# Redesigning a minibinder against a Streptomyces Uma2 family endonuclease

The target was a Uma2 family endonuclease from Streptomyces.

Target sequence: MVEPWSKGYYLRAMRSLRAQLEPHVPTGTIVDSSPYLFTFPDQERAFGPDVFVASEKAFDTEARYTDGEALVLVAELSSATTRNVDWSDKLLVYAKAGVAVYLLLDMQAQAVSVFSDPAPEGYRTRKTCQFGKTLHLPPPFDFELGTTAFDKPSKNEG

Starting binder: SDRRFFVVNAGNRGFTRENPEELVEFLRRNPDAVAPASDRKFQELKDYAARHGYRLTADAPQKSKKGHAVYVLDASHVRPVAR

This is the structural model for those sequences.
């Protein structure tokens, strides 16, 4: 089954996110957006996030997947198909695995939410802002994320 | 009590839940699909597949600190048994 290709501005958003994360990632981690599968044995789940920060040594494998506990940050760009009920299951899985930061870029609502303080029952902290504002990313990143590059393209036709 | 398998494709852009009785054919027909499975679900599916003419294999499972194992199943793990 062939999935639809991403819109161009989704790629721009992911590039901006990666570029801003790069100077702030913990030692021994990398930021990337290549498709790769992360496993969560306790939850019987596996996901391939849009953008991630993970321990670099987790990729020293011939397997097509690695342990989701290597993840420090996950970011996902919403589409019409990913805004359904299953989104909440994914969020809970990441929190239970101890993924420090989860970013949801809601491309339809043009808003970004940061979830942090993971616990067995989910993330304990959530902050949301509209695209165009800055959003503080908590430790281990601890910087102000710019979100202007996440907007839909402007119309130039007047 | 949900006995269905969670099935994901590349890029995490879509997923379905498939009944055990249909999963083997689903994986065969969808080569980019991946189904994480607990040990219990894997053993149950393996027995089901054998009764229907398929050998189900797996790579070494991913294990947690709690001892839970997950097997990552895809089309490469399903092979017909010769008649």
């Amino acid at each position: 089954m062939v999935e639809p290709w991403s819109k161009g501005y989704y790629l721009r958003a992911m590039r901006s996110l990666r570029a801003q994360l790069e100077p702030h990632v913990p030692t021994g981690t990398i930021v990337d957006s290549s498709p790769y599968l992360f496993t969560f044995p306790d939850q019987e789940r596996a996901f391939g996030p849009d953008v991630f920060v993970a321990s670099e040594k987790a990729f020293d494998t011939e397997a097509r997947y690695t342990d989701g506990e290597a993840l420090v940050l996950v970011a996902e760009l919403s589409s019409a198909t990913t805004r359904n009920v299953d989104w909440s299951d994914k969020l809970l899985v990441y929190a239970k695995a101890g993924v420090a930061v989860y970013l949801l870029l809601d491309m339809q609502a043009q808003a970004v939410s940061v979830f942090s303080d993971p616990a067995p029952e989910g993330y304990r902290t959530r902050k949301t802002c509209q695209f165009g504002k800055t959003l503080h990313l908590p430790p281990p990143f601890d910087f102000e994320l710019g979100t202007t590059a996440f907007d839909k393209p402007s119309k130039n036709e007047g | 009590s949900d006995r269905r398998f969670f099935v994901v494709n590349a890029g995490n852009r879509g997923f379905t839940r498939e009944n055990p009785e249909e999963l083997v054919e689903f994986l065969r027909r969808n080569p980019d699909a991946v189904a994480p499975a607990s040990d219990r679900k894997f053993q149950e599916l393996k027995d089901y597949a054998a009764r229907h003419g398929y050998r189900l294999t797996a790579d070494a499972p991913q294990k947690s600190k709690k001892g839970h194992a997950v097997y990552v199943l895809d089309a490469s793990h399903v092979r017909p048994v010769a008649r």

All structures and binding outcomes described here are computed predictions, not experimental measurements.

## Round 1: K66E and V70I

The binder's Lys66, in a loop, grazed the target's Asp42, while Val70, on strand 6, rested against the target's Pro41. The binder bearing K66E and V70I was predicted to bind less well than the starting design, which remained the working design.

Ile70 reached the target's Glu44 as well as Pro41. Glu66 formed a backbone hydrogen bond with Asp42, but the binder's His68 lost its bond to that residue. Placing a negative charge near an aspartate may have been costly, though neither mutation was tested alone.

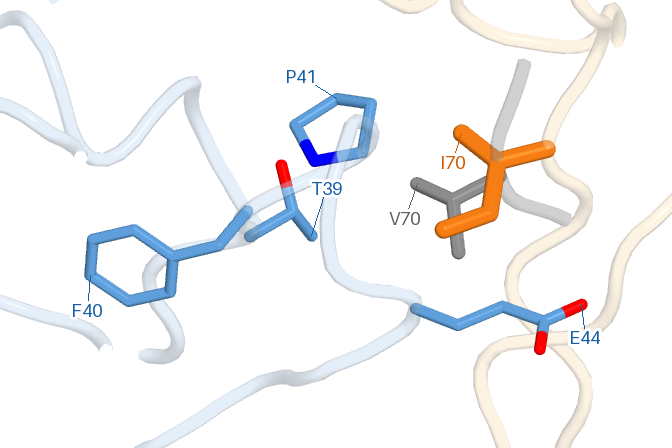
V70I beside target Thr39, Phe40, Pro41 and Glu44, with the old side chain gray, the new one orange and target residues blue. In every panel, a dashed line is a polar contact in that particular model; the text goes by what most predictions agree on, which may be fewer bonds.

## Round 2: N9T and D32S

Neither Asn9, on the binder's strand 1, nor Asp32, in a loop, had a steady contact with the target. Relative to the working design, N9T and D32S left the predicted association about the same, and they were not kept.

The new side chains also stayed clear of the target, which probably explains the tolerance.

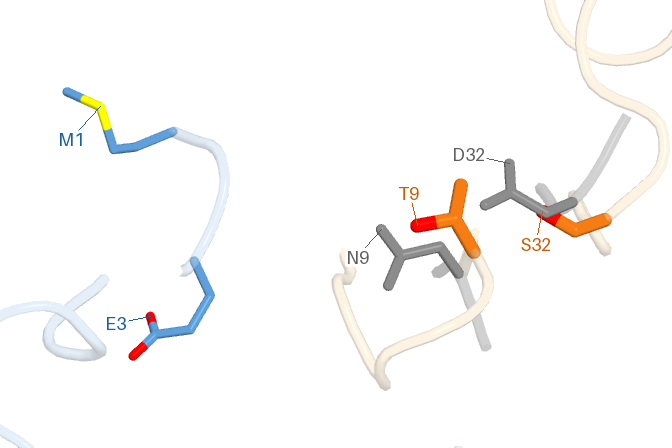
N9T and D32S, with target Met1 and Glu3.

## Round 3: Q62F and K63F

On the binder's strand 5, Gln62 lay against the target's Thr39, Pro41 and Asp67, and Lys63 brushed Pro41. In the Q62F and K63F variant, the predicted interaction was greatly weakened.

The complex could not be modelled with confidence. Two adjacent aromatic rings may have crowded the interface or disturbed the strand.

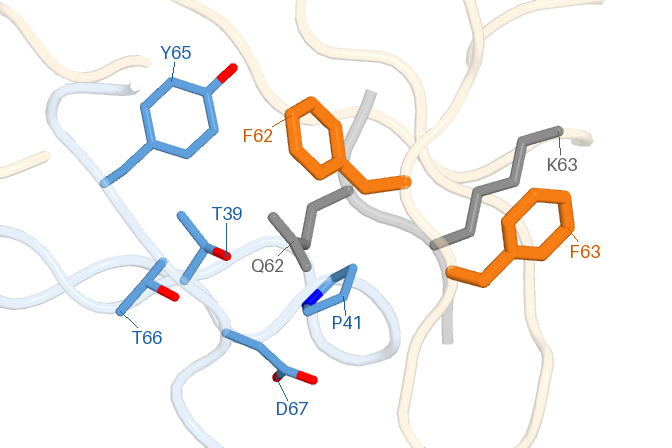
Q62F and K63F, with target Thr39, Pro41, Tyr65, Thr66 and Asp67.

## Round 4: P36A

Pro36, on the binder's strand 3, nestled against the target's Glu44, Arg45 and Ala46. With P36A, predicted binding worsened.

Alanine only skimmed the target's Leu37 and Ala46. The binder shifted, and its Asn12 lost contact with the target's Gly48 and Glu76. The rigid proline ring probably both filled this spot and set the binder's position.

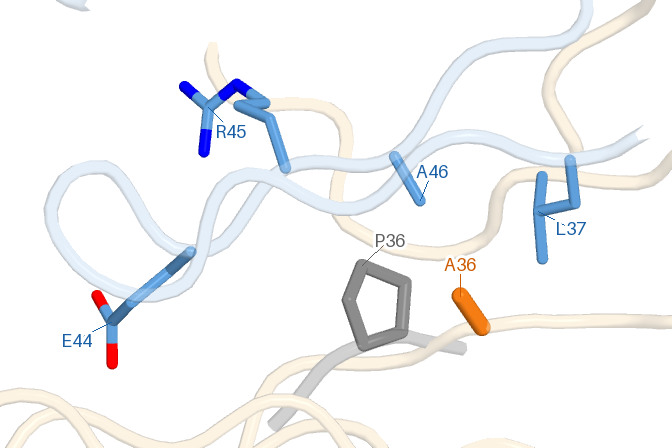
P36A, with target Leu37, Glu44, Arg45 and Ala46.

## Round 5: R17Y and K66H

The binder's Arg17, on strand 2, had no consistent target partner, and Lys66 lightly touched the target's Asp42. The binder bearing R17Y and K66H was predicted to bind about as well as the working design, which stayed unchanged.

Tyr17 found no partner either. His66 settled against Asp42, while the binder's His68 lost its hydrogen bond there, so gains and losses may have cancelled.

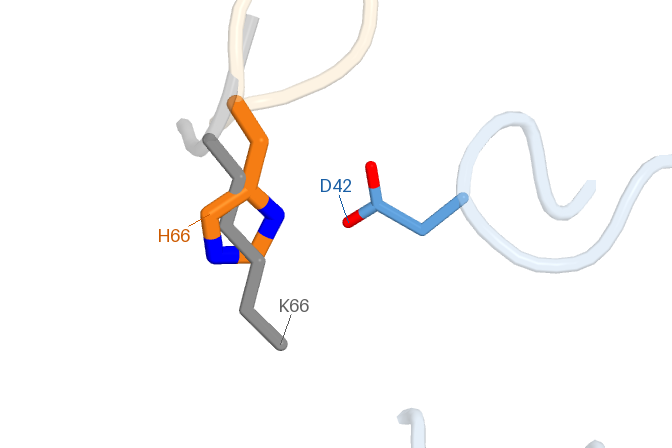
K66H beside target Asp42.

## Round 6: V8I and N9S

On the binder's strand 1, Val8 grazed the target's Leu37 and Ala46, whereas Asn9 made no lasting contact. Relative to the working design, V8I and N9S sharply weakened the predicted association.

No reliable binding arrangement emerged. Position 9 had already accepted threonine, which casts suspicion on the larger Ile8, but serine's contribution could not be excluded.

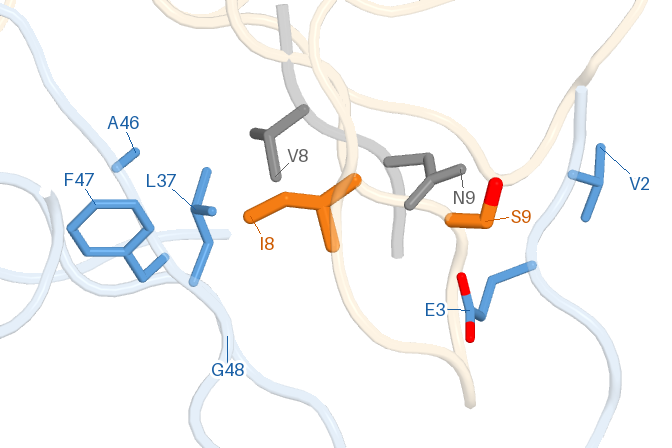
V8I and N9S, with target Val2, Glu3, Leu37, Ala46, Phe47 and Gly48.

## Round 7: H68R and V70L

On the binder's strand 6, His68 was hydrogen-bonded to the target's Asp42, and Val70 leaned on its Pro41. In the H68R and V70L variant, the predicted interaction was strengthened, and this became the working design.

Arg68 formed a salt bridge with Asp42 and a hydrogen bond to its backbone. Leu70 spread across the target's Thr39, Pro41 and Glu44. A positive charge facing the aspartate and broader nonpolar coverage beside it were both plausible gains, but their shares could not be separated.

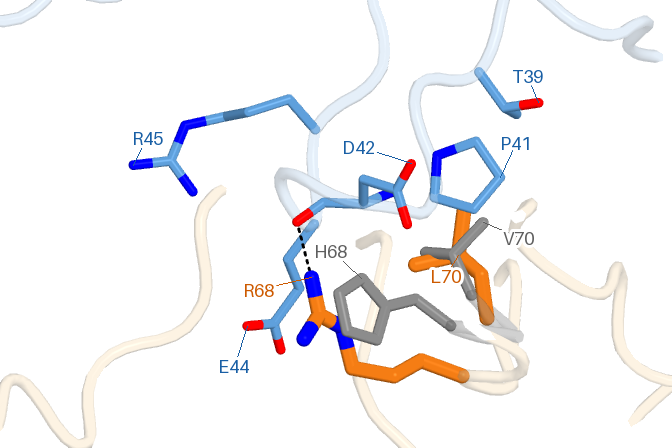
V70L and H68R, with target Thr39, Pro41, Asp42, Glu44 and Arg45.

## Round 8: N12H and L70I

Asn12, on the binder's strand 2, was hydrogen-bonded to the backbone of the target's Gly48, and Leu70 covered the target's Thr39, Pro41 and Glu44. With N12H and L70I, predicted binding declined.

His12 made no steady contact, and Ile70 retained only Pro41. Histidine may not have reproduced the geometry of asparagine's small amide, while isoleucine, branching nearer the backbone, may have lacked leucine's reach.

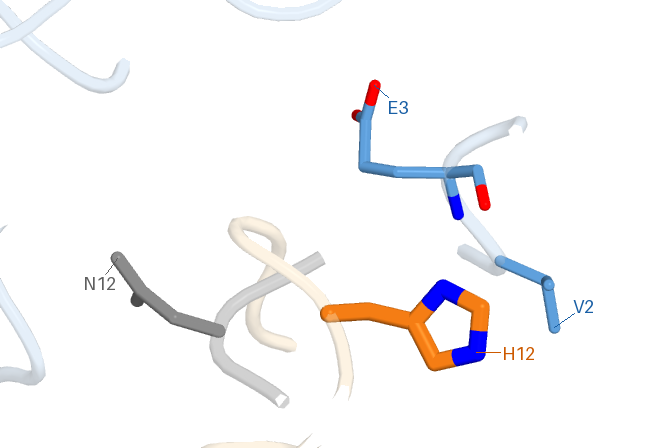
N12H, with the old binder overlaid on the new pose and target Val2 and Glu3 drawn.

## Round 9: R13Q and P36A

The binder's Arg13, on strand 2, lay against the target's Glu3, and Pro36 against its Glu44, Arg45 and Ala46. The binder bearing R13Q and P36A was predicted to bind far less well than the working design.

Gln13 lost touch with the target, and Ala36 only brushed Ala46. The binder shifted again, breaking hydrogen bonds from its Asn12 to Gly48 and its Ser38 to Glu44. This echoed P36A alone, and losing the charge near Glu3 may have added to the cost.

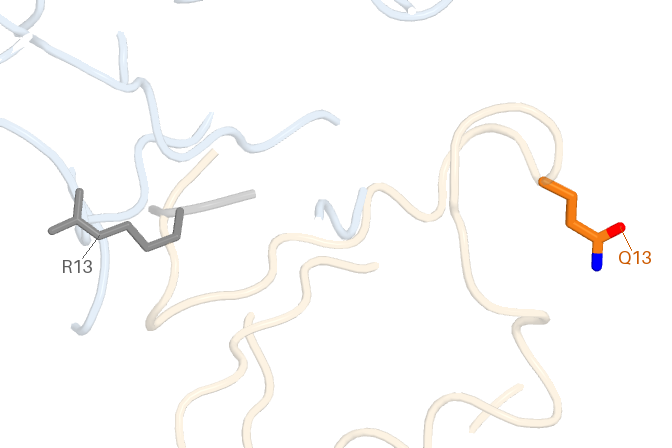
R13Q, with the old binder overlaid on the new pose and no target residue close enough to draw.

## Round 10: Q62S

The binder's Gln62 now made hydrogen bonds with the target's Thr39 and Asp67 and touched its Pro41. Relative to the working design, Q62S strengthened the predicted association, and it was carried forward.

Ser62 kept a hydrogen bond to Thr39 and fitted against the target's Tyr65, while the binder's Ala60 gained a backbone hydrogen bond to that tyrosine. The shorter side chain probably let this stretch sit closer without giving up its polar partner.

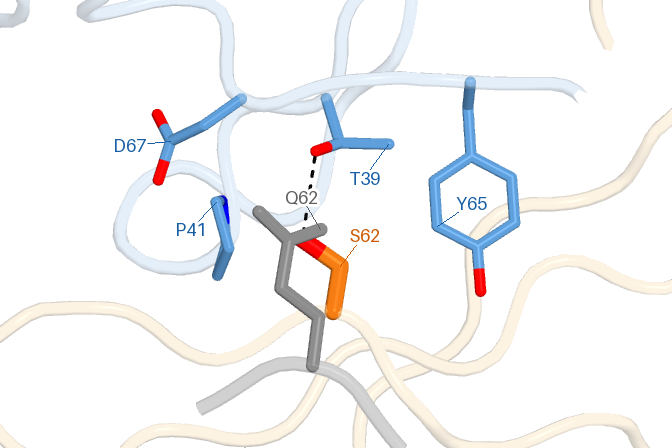
Q62S, with target Thr39, Pro41, Tyr65 and Asp67.

## Round 11: G14L and R29A

Gly14, on the binder's strand 2, made only glancing contact with the target's Asp86, and Arg29, in helix 1, had no steady partner. In the G14L and R29A variant, the predicted interaction was strengthened, and both mutations joined the working design.

Leu14 tucked against the target's Phe47, Val85 and Lys90, whereas Ala29 stayed off the interface. Filling a largely nonpolar patch that glycine had left open was the likelier explanation, although G14L was not tested alone.

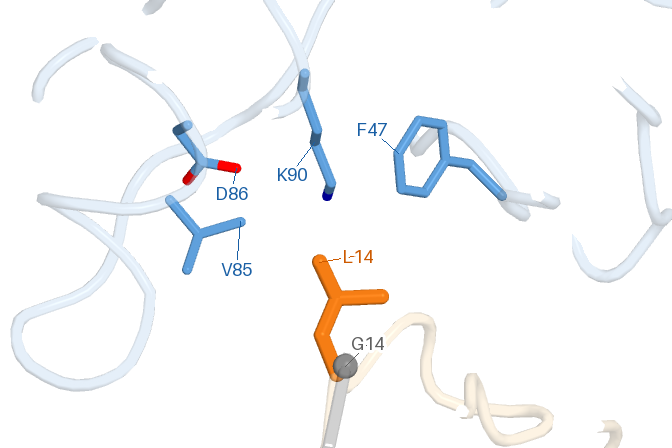
G14L, with target Phe47, Val85, Asp86 and Lys90.

## Round 12: S64P

Ser64, on the binder's strand 5, touched the target's Pro41 and made a hydrogen bond with its Asp42. With S64P, predicted binding worsened.

Pro64 had no steady contact, and the binder's Ser62 also let go of the target's Thr39 and Tyr65. Proline has neither a hydroxyl nor a backbone NH, so it probably distorted the strand besides removing a bond.

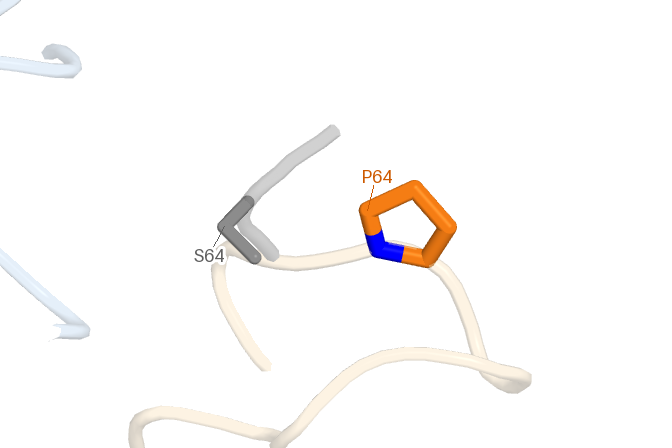
S64P, with the old binder overlaid on the new pose and no target residue close enough to draw.

## Round 13: V8G and R13H

The binder's Val8 lightly touched the target's Leu37, Ala46, Phe47 and Gly48, and Arg13 skimmed the target's first three residues, Thr81 and Thr82. The binder bearing V8G and R13H was predicted to bind much more weakly than the working design.

Gly8 made no steady contact, His13 only grazed Met1, and the binder's Leu14 left the target's Lys90. These modest losses did not fully explain so large a drop. Glycine may also have destabilized strand 1.

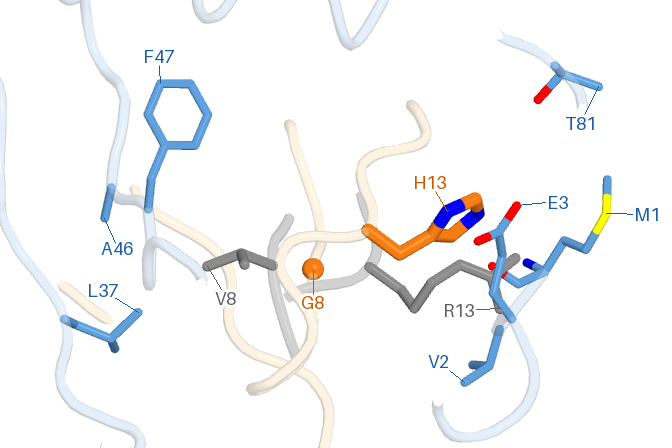
R13H and V8G, with target Met1, Val2, Glu3, Leu37, Ala46, Phe47 and Thr81.

## Round 14: S62P

The binder's Ser62 was hydrogen-bonded to the target's Thr39 and fitted against its Tyr65. Relative to the working design, S62P weakened the predicted association.

Pro62 just brushed Tyr65, and the neighboring hydrogen bonds from the binder's Ala60 to Tyr65 and Ser64 to Asp42 disappeared. Small size was apparently not enough: position 62 seemed also to need a polar group and a backbone suited to a strand.

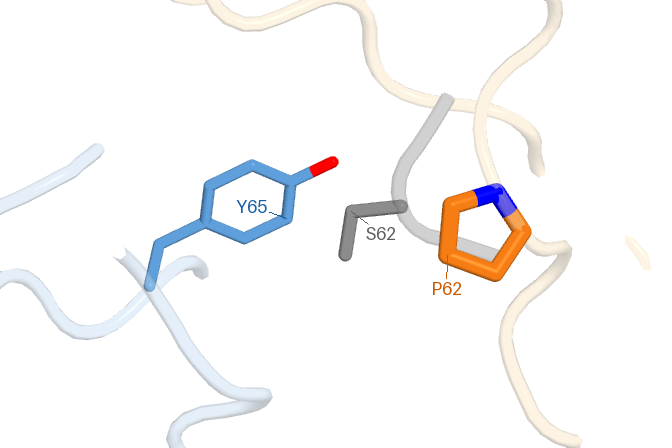
S62P, with the old binder overlaid on the new pose and target Tyr65 drawn.

## Round 15: S64H and R68L

The binder's Ser64 and Arg68 both held the target's Asp42, through a hydrogen bond and a salt bridge respectively. In the S64H and R68L variant, the predicted interaction was greatly weakened.

His64 stayed against the target's Pro41 but bonded to its Asp67 instead. Leu68 still touched Asp42 but offered no charge. Depriving that carboxylate of both polar partners was the likely cause.

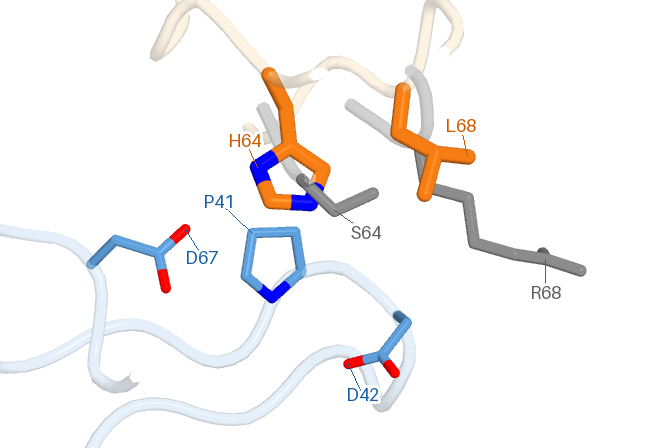
S64H and R68L, with target Pro41, Asp42 and Asp67.

## Round 16: F6V and F15M

Phe6, on the binder's strand 1, lay against the target's Arg45, and Phe15, on strand 2, grazed its Val2. With F6V and F15M, predicted binding fell steeply.

Val6 still reached Arg45, while Met15 made no steady contact. The binder's Leu14 lost the target's Phe47 and Lys90, and its Ser38 lost a hydrogen bond to Glu44. These indirect losses suggested that one or both rings helped position the binding face.

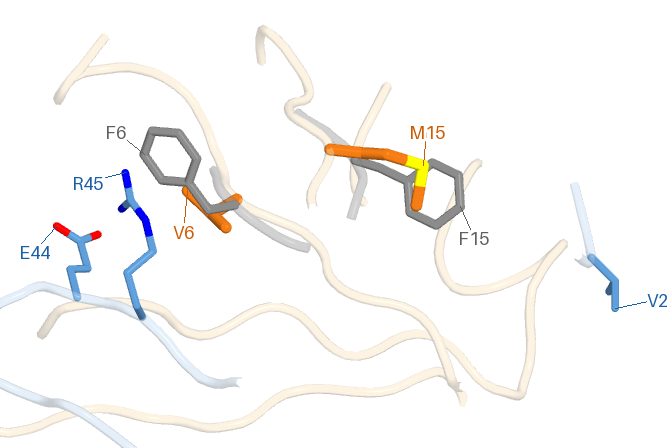
F6V and F15M, with target Val2, Glu44 and Arg45.

## Round 17: R13K

The binder's Arg13 made only light contacts with the target's Met1, Val2, Glu3, Thr81 and Thr82. The binder bearing R13K was predicted to bind about as well as the working design, and arginine was retained.

Lys13 rested against Val2. A long, positive side chain may have been all this position required, consistent with the poorer glutamine and histidine variants, though each of those carried another mutation.

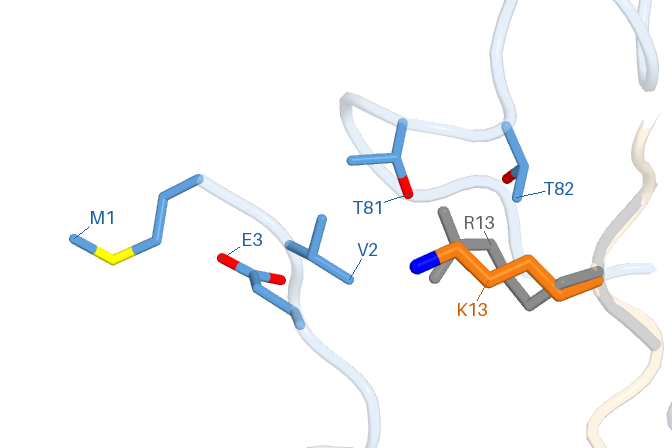
R13K, with target Met1, Val2, Glu3, Thr81 and Thr82.

## Round 18: L14W and S64M

The binder's Leu14 sat against the target's Phe47, Val85 and Lys90, while Ser64 touched Pro41 and bonded to Asp42. Relative to the working design, L14W and S64M severely weakened the predicted association.

The binder could not be placed with confidence. Tryptophan may have overfilled the space that suited leucine, and methionine could not replace serine's hydrogen bond. Either might have been responsible.

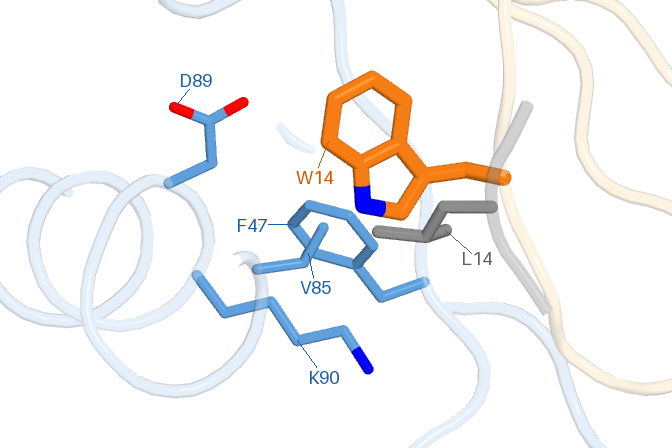
L14W, with target Phe47, Val85, Asp89 and Lys90.

## The final design

The best design was the one reached in round 11, carrying G14L, R29A, Q62S, H68R and V70L. It was predicted to bind far better than the starting design, with a confidently modelled interface.

Final binder: SDRRFFVVNAGNRLFTRENPEELVEFLRANPDAVAPASDRKFQELKDYAARHGYRLTADAPSKSKKGRALYVLDASHVRPVAR

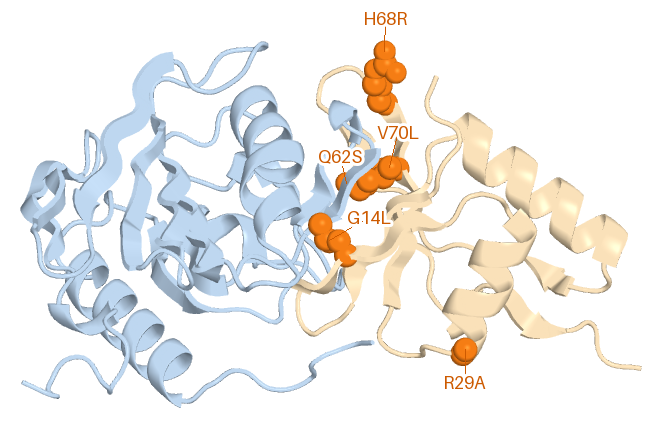
The final complex, with the target pale blue, the binder pale orange and side chains that differ from the start as orange spheres.

## What this target wants from a binder

The predictions favored close complementarity to the target's stretch from Thr39 to Gly48. Its Asp42 was best served by a small hydrogen-bonding residue and a positive one, the binder's Ser64 and Arg68. Leucine at binder position 70 covered Pro41 and Glu44, and serine at 62 bonded to Thr39 while leaving room for Ala60 to bond to Tyr65. The binder's Ser38 and Lys41 supplied polar partners for Glu44, although neither was varied.

Farther along, the predictions favored the binder's Pro36 against target residues 44 to 46, Phe6 against Arg45, and Asn12 bonded to Gly48 and Glu76. A medium-sized hydrophobic residue, Leu14, suited the target's Phe47 and Val85 patch. Keeping valine at binder position 8, arginine or lysine at 13, and phenylalanine at 15 also looked prudent.

The predictions disfavored proline at binder positions 62 and 64, and alanine at 36. With less certainty, because the mutations came in pairs, they also disfavored bulky residues at 62 to 64, tryptophan at 14, isoleucine at 70, a negative charge at 66 and loss of the positive charge at 68.